Edits to an antibody Fv against Bacillus EssB/YukC

The target was the Bacillus type VII secretion protein EssB/YukC, possibly a single domain of it: MQTDPQYFLFWIHIGQGNSKEALDIARVLGDDRYIFTALVAYRNEIQNDDSLSAEEKQKQLDPIIKEMAKYEEKETTETSTNDSSD

The starting Fv, numbered sequentially along each chain, was: VH: EVKLVESGGGLVQPGGSLRLSCATSGFWFILFQMAWVRQPPGKALEWLAFINDPLQGDTTDYSASVKGRFTISRDNSQSILYLQMNTLRAEDSATYYCARYGLSGLGLGYWGQGTLVTVSA VL: QVLMTQTPLSLPVSLGDQASISCRSSQSLDSSSNPPAIEWYLQKPGQSPKLLIYKETIPASGVPDRFSGSGSGTDFTLKISRVEAEDLGVYYCFQSLHTPWTFGGGTKLEIK

Predicted complex (target, then binder):
Amino acid sequence: MQTDPQYFLFWIHIGQGNSKEALDIARVLGDDRYIFTALVAYRNEIQNDDSLSAEEKQKQLDPIIKEMAKYEEKETTETSTNDSSD
Amino acid sequence: EVKLVESGGGLVQPGGSLRLSCATSGFWFILFQMAWVRQPPGKALEWLAFINDPLQGDTTDYSASVKGRFTISRDNSQSILYLQMNTLRAEDSATYYCARYGLSGLGLGYWGQGTLVTVSA
Amino acid sequence: QVLMTQTPLSLPVSLGDQASISCRSSQSLDSSSNPPAIEWYLQKPGQSPKLLIYKETIPASGVPDRFSGSGSGTDFTLKISRVEAEDLGVYYCFQSLHTPWTFGGGTKLEIK
């Protein structure tokens, strides 16, 4: 299977806690599952940052969660209308 | 469509063991935090256990009432959540629900139908 | 462990009434670094619980705007501006700030 080296770099960034960089890679690749994975990692990074006030967390999390909603049921949104016939 | 289906409930003797399963579909299971909640007949809901998403290492937390006796776990390849219940007692008799957290990690937005566990001699 | 005390235990109403359900925690649920971790659930007879409100004030998807949550510190309230038949059931508050996380004892909303 041909594997773009950017997928390898994505997981390095995830493992290093560099969620923003991982998200940038996922967007260049245009891979929805990787985009959602990076968004989840980014959310986790912000939520776990004890240097942020609750208000600061909410401001940073709101756009991330809004984008996550585009992908939350991506599997079911794009193909779900056909699943009931099979 | 998000779907959660519990199974594995039944009648068990005190001191016995039982494993509950929660089969999930309609979402990318590995990206979500999960919980078990129980309700004894005619009584209030009780949160039991939490398991984190794999990006946070599947870390877990438990209520004091079940810690050391119950184990929450997940099979990320099959999209199944488990609750292993050991050293069962009469007060563990309840309907057991699995539930999925929302995108913010707050709020149990999706629940299964529940499975009944009865611990009786 | 944080005790969540709900009042009243039973709330008889007429359809169209305003209803108010109180939840009091044994410890403050204020936090400088975490969002408000108060939730409200409705369980209709024979059904699984359903999330109504999370983060104290945010309605879950599909929840009518007649439901509103408020409060701070140790005192929290769920209000229903005009009770409808579909609102009947048992309401639970829940805190997820201090582990172990705990539900209140429930408030039954029922017809007079």

All structures and changes in binding were computed, and none was checked experimentally.

Round 1 introduced heavy-chain L103H, and predicted binding was far weaker. This CDR-H3 leucine had packed against target F36, M68, A69 and E72, with its backbone hydrogen-bonded to R43. The variant could not be placed reliably, suggesting that a polar ring suited this largely hydrophobic patch poorly.

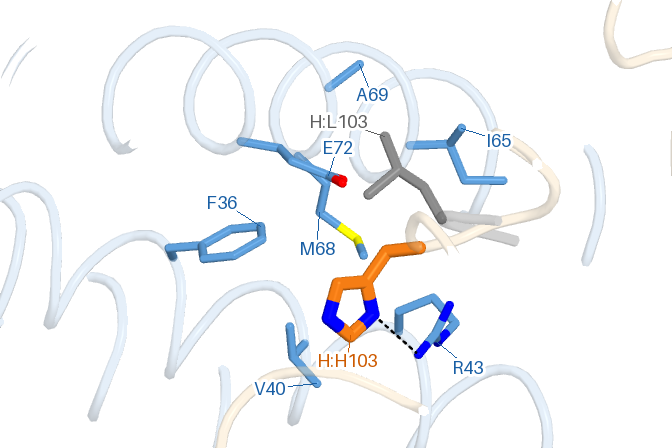
Heavy-chain L103H near target F36, M68, A69 and E72, with the old side chain gray, the new one orange and target residues blue. These views use one predicted model apiece and draw its polar contacts as dashes; the discussion ignores those that don't recur across predictions.

In round 2, heavy-chain R100D and G105L weakened the modelled interaction. Reversing the charge at CDR-H3 position 100 removed a salt bridge to target E72, while the new leucine only grazed target Q47. The lost bridge was a plausible cause, although the edits were not separated.

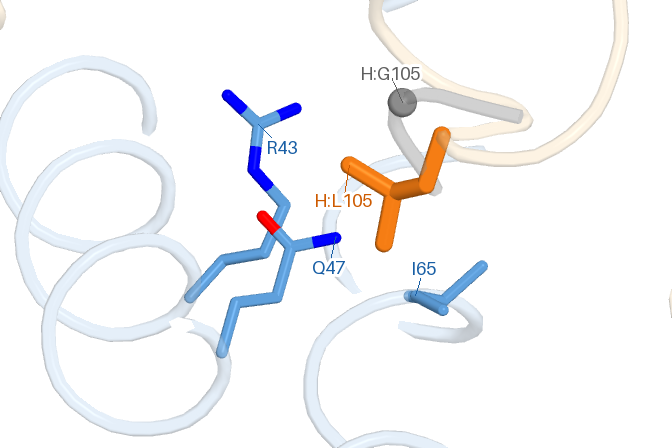
Heavy-chain G105L near target R43, Q47 and I65.

Round 3 combined light-chain S33T and N34Q in CDR-L1, and predicted binding was stronger. The threonine kept the backbone hydrogen bond to target K57, and the glutamine, like the asparagine before it, made only marginal contact. Elsewhere, heavy-chain D53 gained a hydrogen bond to target N44 and heavy-chain L31 lost its packing on V40. The local contacts did not explain the gain. This variant became the parent.

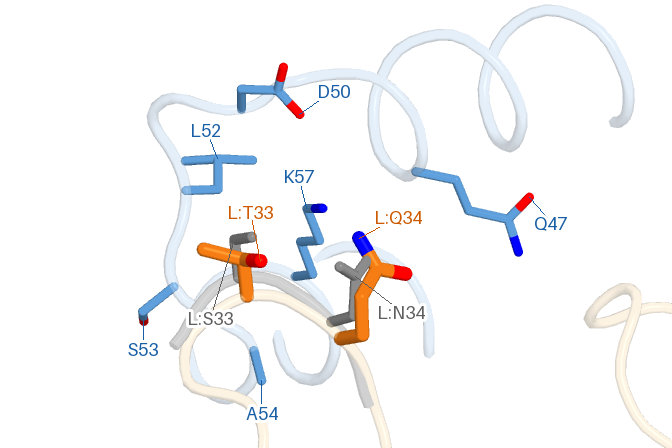
Light-chain S33T and N34Q near target Q47, A54 and K57.

Heavy-chain R100L with L103F, in round 4, was expected to be a far weaker binder. No dependable complex emerged. Leucine could not replace the salt bridge to target E72, and phenylalanine may have been too bulky for the patch around target F36 and M68. Either could have been responsible.

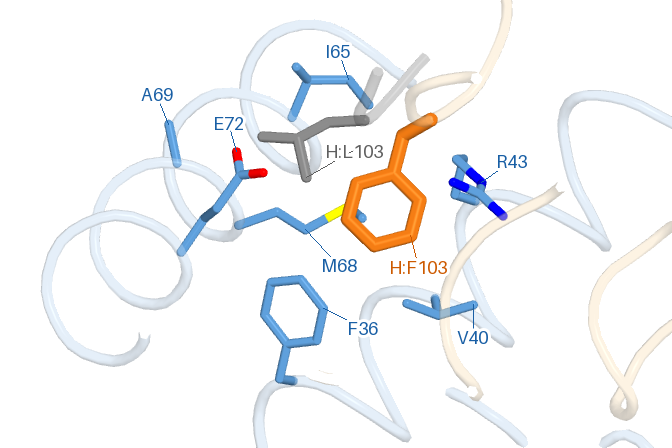
Heavy-chain L103F laid onto the parent's pose, near target F36, I65, M68 and E72.

In round 5, light-chain E56V was predicted to be tolerated, with binding about unchanged. Neither side chain at this CDR-L2 position made lasting contact with the target, which probably explained the indifference. The parent was kept.

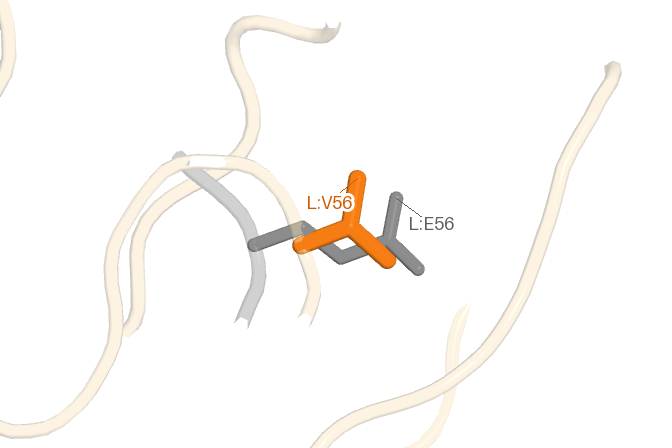
Light-chain E56V, with no target residue close enough to draw.

Round 6 paired heavy-chain L103V with S104E, and the modelled interaction grew stronger. Valine still packed on target F36, M68 and E72 but gave up I65 and A69. Its backbone kept the hydrogen bond to R43 and added one to E72. The glutamate retained the backbone bond to target Q47 and took over the packing on I65. Heavy-chain R100 also gained a bond to the backbone of target E72, and heavy-chain Y110 began to pack on E73. The smaller residue may have let CDR-H3 sit closer, but neither edit was tested alone. Both were carried forward.

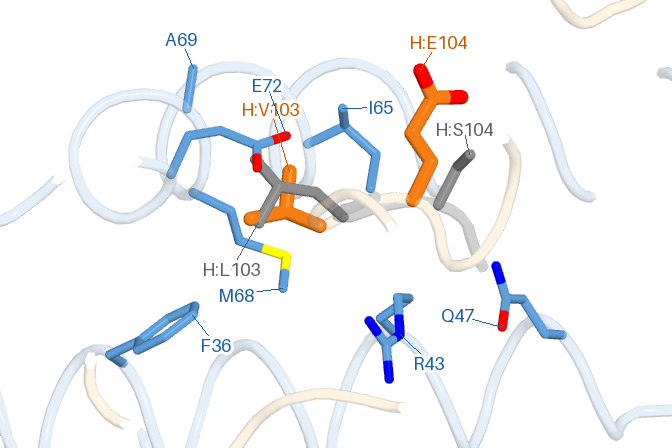
Heavy-chain L103V and S104E near target F36, Q47, I65, M68 and E72.

Heavy-chain I30D, in round 7, was predicted to be advantageous. The CDR-H1 isoleucine had made no stable contact, whereas aspartate formed a salt bridge with target R33. As the only contact change from a single edit, this charge pairing was the likely source of the gain. The variant became the parent.

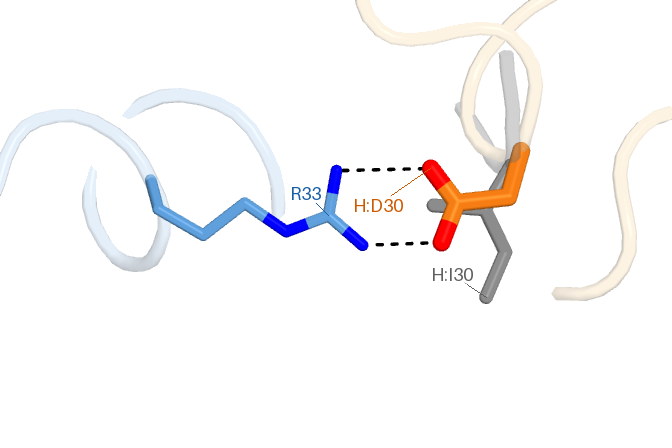
Heavy-chain I30D beside target R33.

In round 8, heavy-chain L31I gave weaker predicted binding. Leucine in CDR-H1 had packed on target F36 and T37; isoleucine kept F36, lost T37 and reached R33 and V40. Since hydrophobicity barely changed, branching closer to the backbone may have fitted this helix face less well.

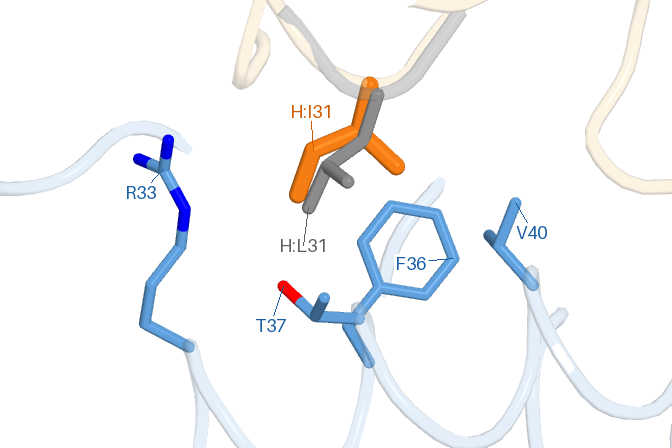
Heavy-chain L31I near target R33, F36, T37 and V40.

Round 9 tested heavy-chain Y110N with light-chain S31M, which was predicted to be damaging. The CDR-H3 tyrosine had hydrogen-bonded to and packed on target E73, and the shorter asparagine did neither. Methionine lost the serine's faint contact with target A54, and the backbone bonds from light-chain S32 and T33 to target A54 and K57 disappeared. Losses on both chains left the cause unresolved.

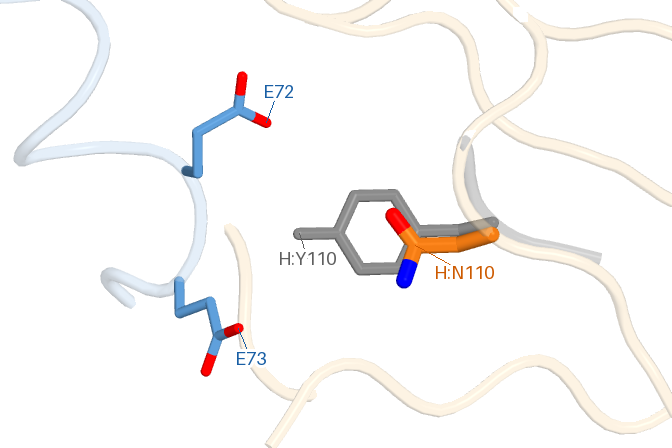
Heavy-chain Y110N near target E72 and E73.

With heavy-chain D30T and L31F in round 10, the design was expected to be a weaker binder. Threonine gave up the salt bridge to target R33. Phenylalanine kept target F36 and T37 and added R33 and V40, but this broader packing apparently did not compensate, or was itself unfavorable.

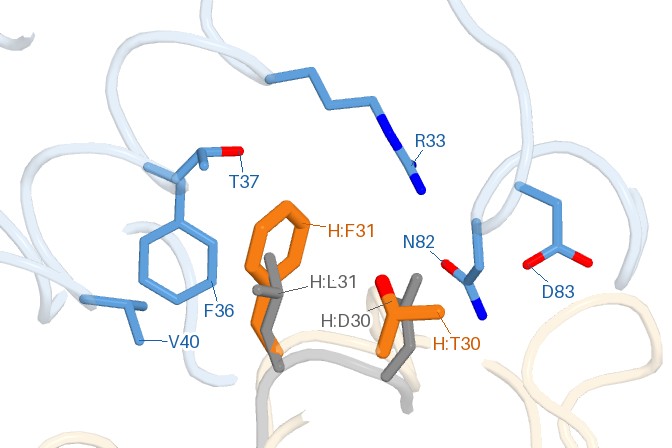
Heavy-chain D30T and L31F near target R33, F36, T37 and V40.

Round 11 introduced heavy-chain F32I and light-chain S32R, leaving predicted binding essentially unchanged. Isoleucine packed on target F36 as phenylalanine had. Arginine preserved the bond to target A54, which ran between backbones and so probably depended little on the side chain. Heavy-chain Y110 switched its hydrogen bond from target E73 to E72. Neither edit was adopted.

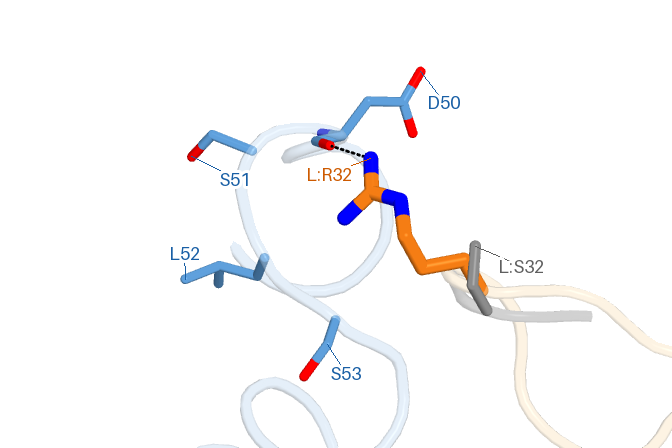
Light-chain S32R near target D50, S51, L52 and S53.

In round 12, heavy-chain W28R and V103I made the modelled interaction far weaker. The CDR-H1 tryptophan had lain against target D32, R33, F36, Y71, K74 and T76, and the valine against F36, M68 and E72. With both replaced, no reliable pose was found. Loss of the broad aromatic surface was a likely contributor, though isoleucine may also have crowded its site.

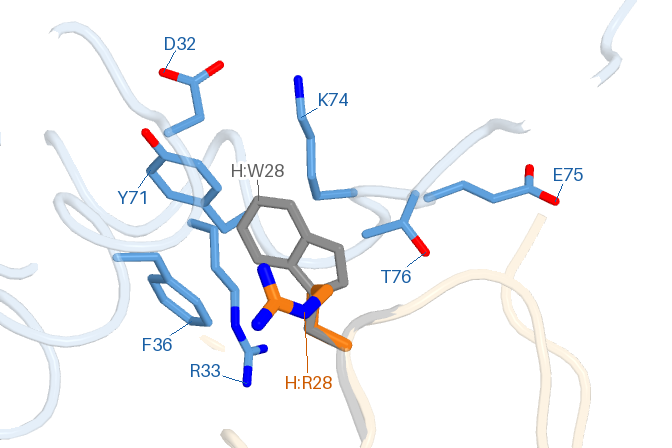
Heavy-chain W28R laid onto the parent's pose, near target D32, R33, F36, Y71 and K74.

Round 13 combined heavy-chain W28R with D53N, and predicted binding was far weaker. Arginine formed a salt bridge with target D32 but kept only T76 of the tryptophan's packing partners. In CDR-H2, neutral asparagine lost both the salt bridge to target R43 and the hydrogen bond to N44. The Fv shifted on the target, and heavy-chain D30 separated from R33. The new charge pair seemed a poor substitute for these contacts.

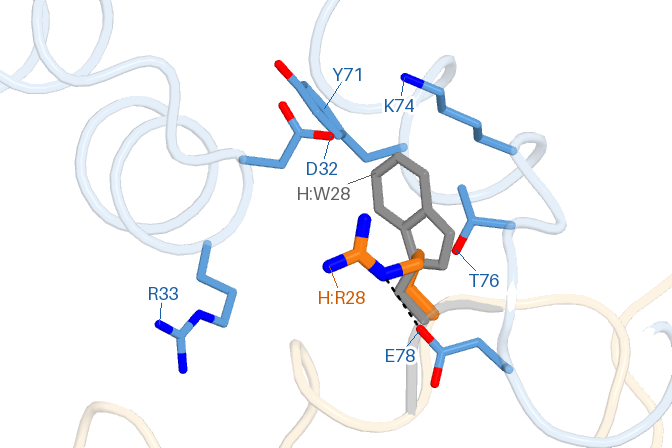
Heavy-chain W28R near target D32, R33, Y71 and T76, with the parent laid onto the new pose.

Heavy-chain G26D, in round 14, was predicted to be roughly neutral. The glycine had only brushed target E73, K74 and E75. Aspartate made a backbone-to-backbone hydrogen bond with K74, while heavy-chain W28 lost its packing on target T76. These changes may have offset each other, and the parent was retained.

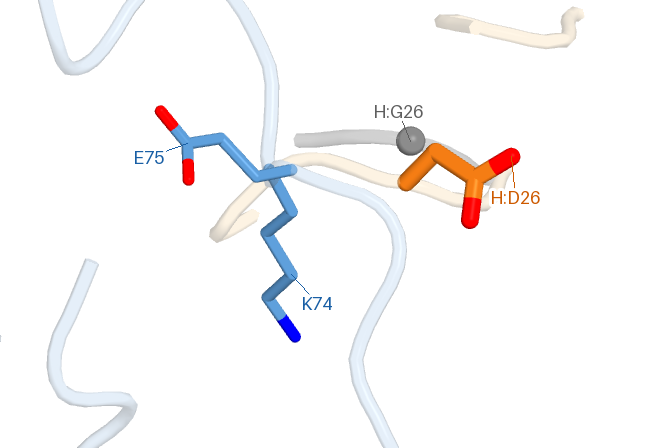
Heavy-chain G26D near target K74 and E75.

In round 15, heavy-chain D30Y with D53S was predicted to be highly damaging. Tyrosine packed on target R33 and hydrogen-bonded to T37, but could not keep the salt bridge. Serine lost the contacts with target R43 and N44, and heavy-chain Q56 lost its bond to N48. The result suggested that these target arginines were better served by acidic partners than by neutral polar ones.

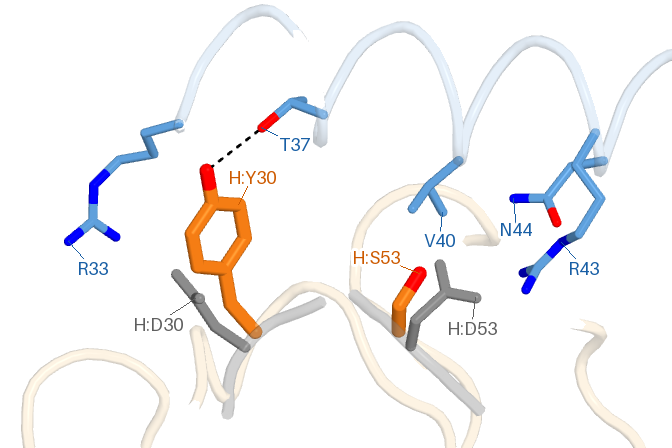
Heavy-chain D30Y and D53S near target R33, T37, R43 and N44.

Round 16 tested heavy-chain Q33S, and the modelled interaction stayed about the same. The CDR-H1 glutamine had only skimmed target R43, so little appeared to be lost when serine made no lasting contact. The edit was not kept.

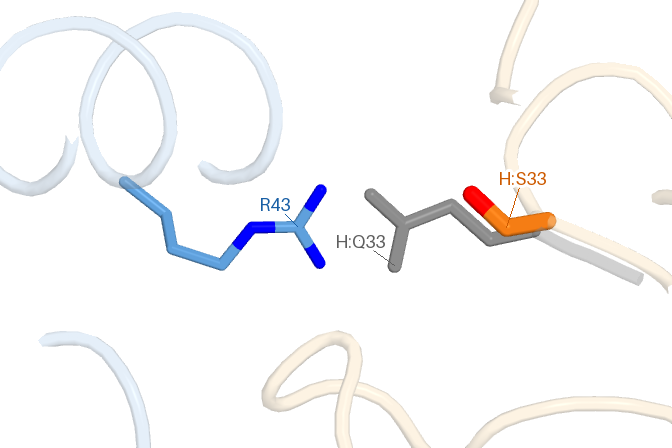
Heavy-chain Q33S near target R43.

In round 17, heavy-chain W28R with light-chain T33N was expected to be a far weaker binder. Arginine again paired with target D32, but the tryptophan's packing was gone, and asparagine lost the backbone bond to target K57. The Fv shifted and the salt bridge from heavy-chain D30 to target R33 broke. W28R was never tested alone, but a large predicted loss in every variant carrying it pointed to the tryptophan as an anchor.

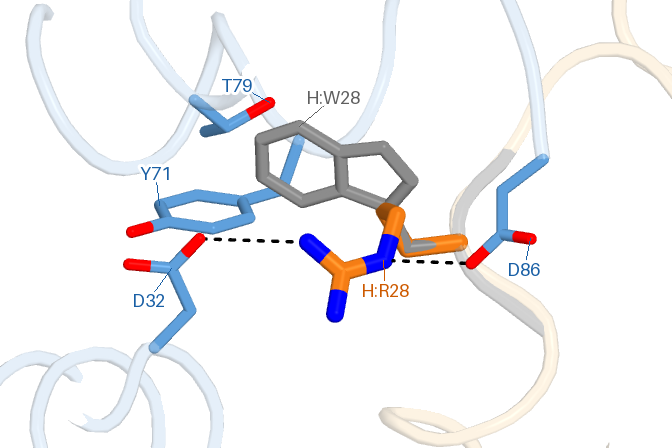
Heavy-chain W28R near target D32 and Y71, with the parent laid onto the new pose.

The best design was the round 7 variant, carrying heavy-chain I30D, L103V and S104E and light-chain S33T and N34Q. Its interface was modelled with confidence, and its predicted binding was far stronger than that of the starting Fv.

Its sequence was: VH: EVKLVESGGGLVQPGGSLRLSCATSGFWFDLFQMAWVRQPPGKALEWLAFINDPLQGDTTDYSASVKGRFTISRDNSQSILYLQMNTLRAEDSATYYCARYGVEGLGLGYWGQGTLVTVSA VL: QVLMTQTPLSLPVSLGDQASISCRSSQSLDSSTQPPAIEWYLQKPGQSPKLLIYKETIPASGVPDRFSGSGSGTDFTLKISRVEAEDLGVYYCFQSLHTPWTFGGGTKLEIK

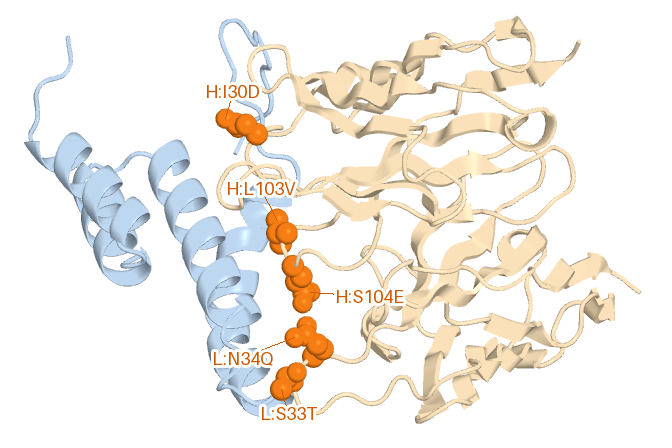
The final complex, with the target pale blue, the Fv pale orange and side chains that differ from the start shown as orange spheres.

Overall, the predictions favored a hydrophobic center around target F36, flanked by complementary charges and supplied mainly by the heavy chain. The preferred packing residues were tryptophan at heavy-chain 28, leucine at 31 and a compact aliphatic residue at 103, best as valine alongside E104. Heavy-chain D30 and D53 matched target R33 and R43, while heavy-chain R100 and Y110 engaged target E72 and E73. Support for D30 came from an isolated edit, whereas the other charges and Y110 were changed only in pairs. Heavy-chain L55 and Q56 also contacted the target helix running from T37 to N48 but were not varied. The light chain contributed largely through backbone bonds from positions 32 and 33, with T33 and Q34 favored together.

The predictions argued against rings at heavy-chain 103, arginine in place of heavy-chain W28, isoleucine at heavy-chain 31 and removal of the paired charges. Edits at the margins, such as heavy-chain G26D and Q33S or light-chain E56V, offered no clear predicted benefit.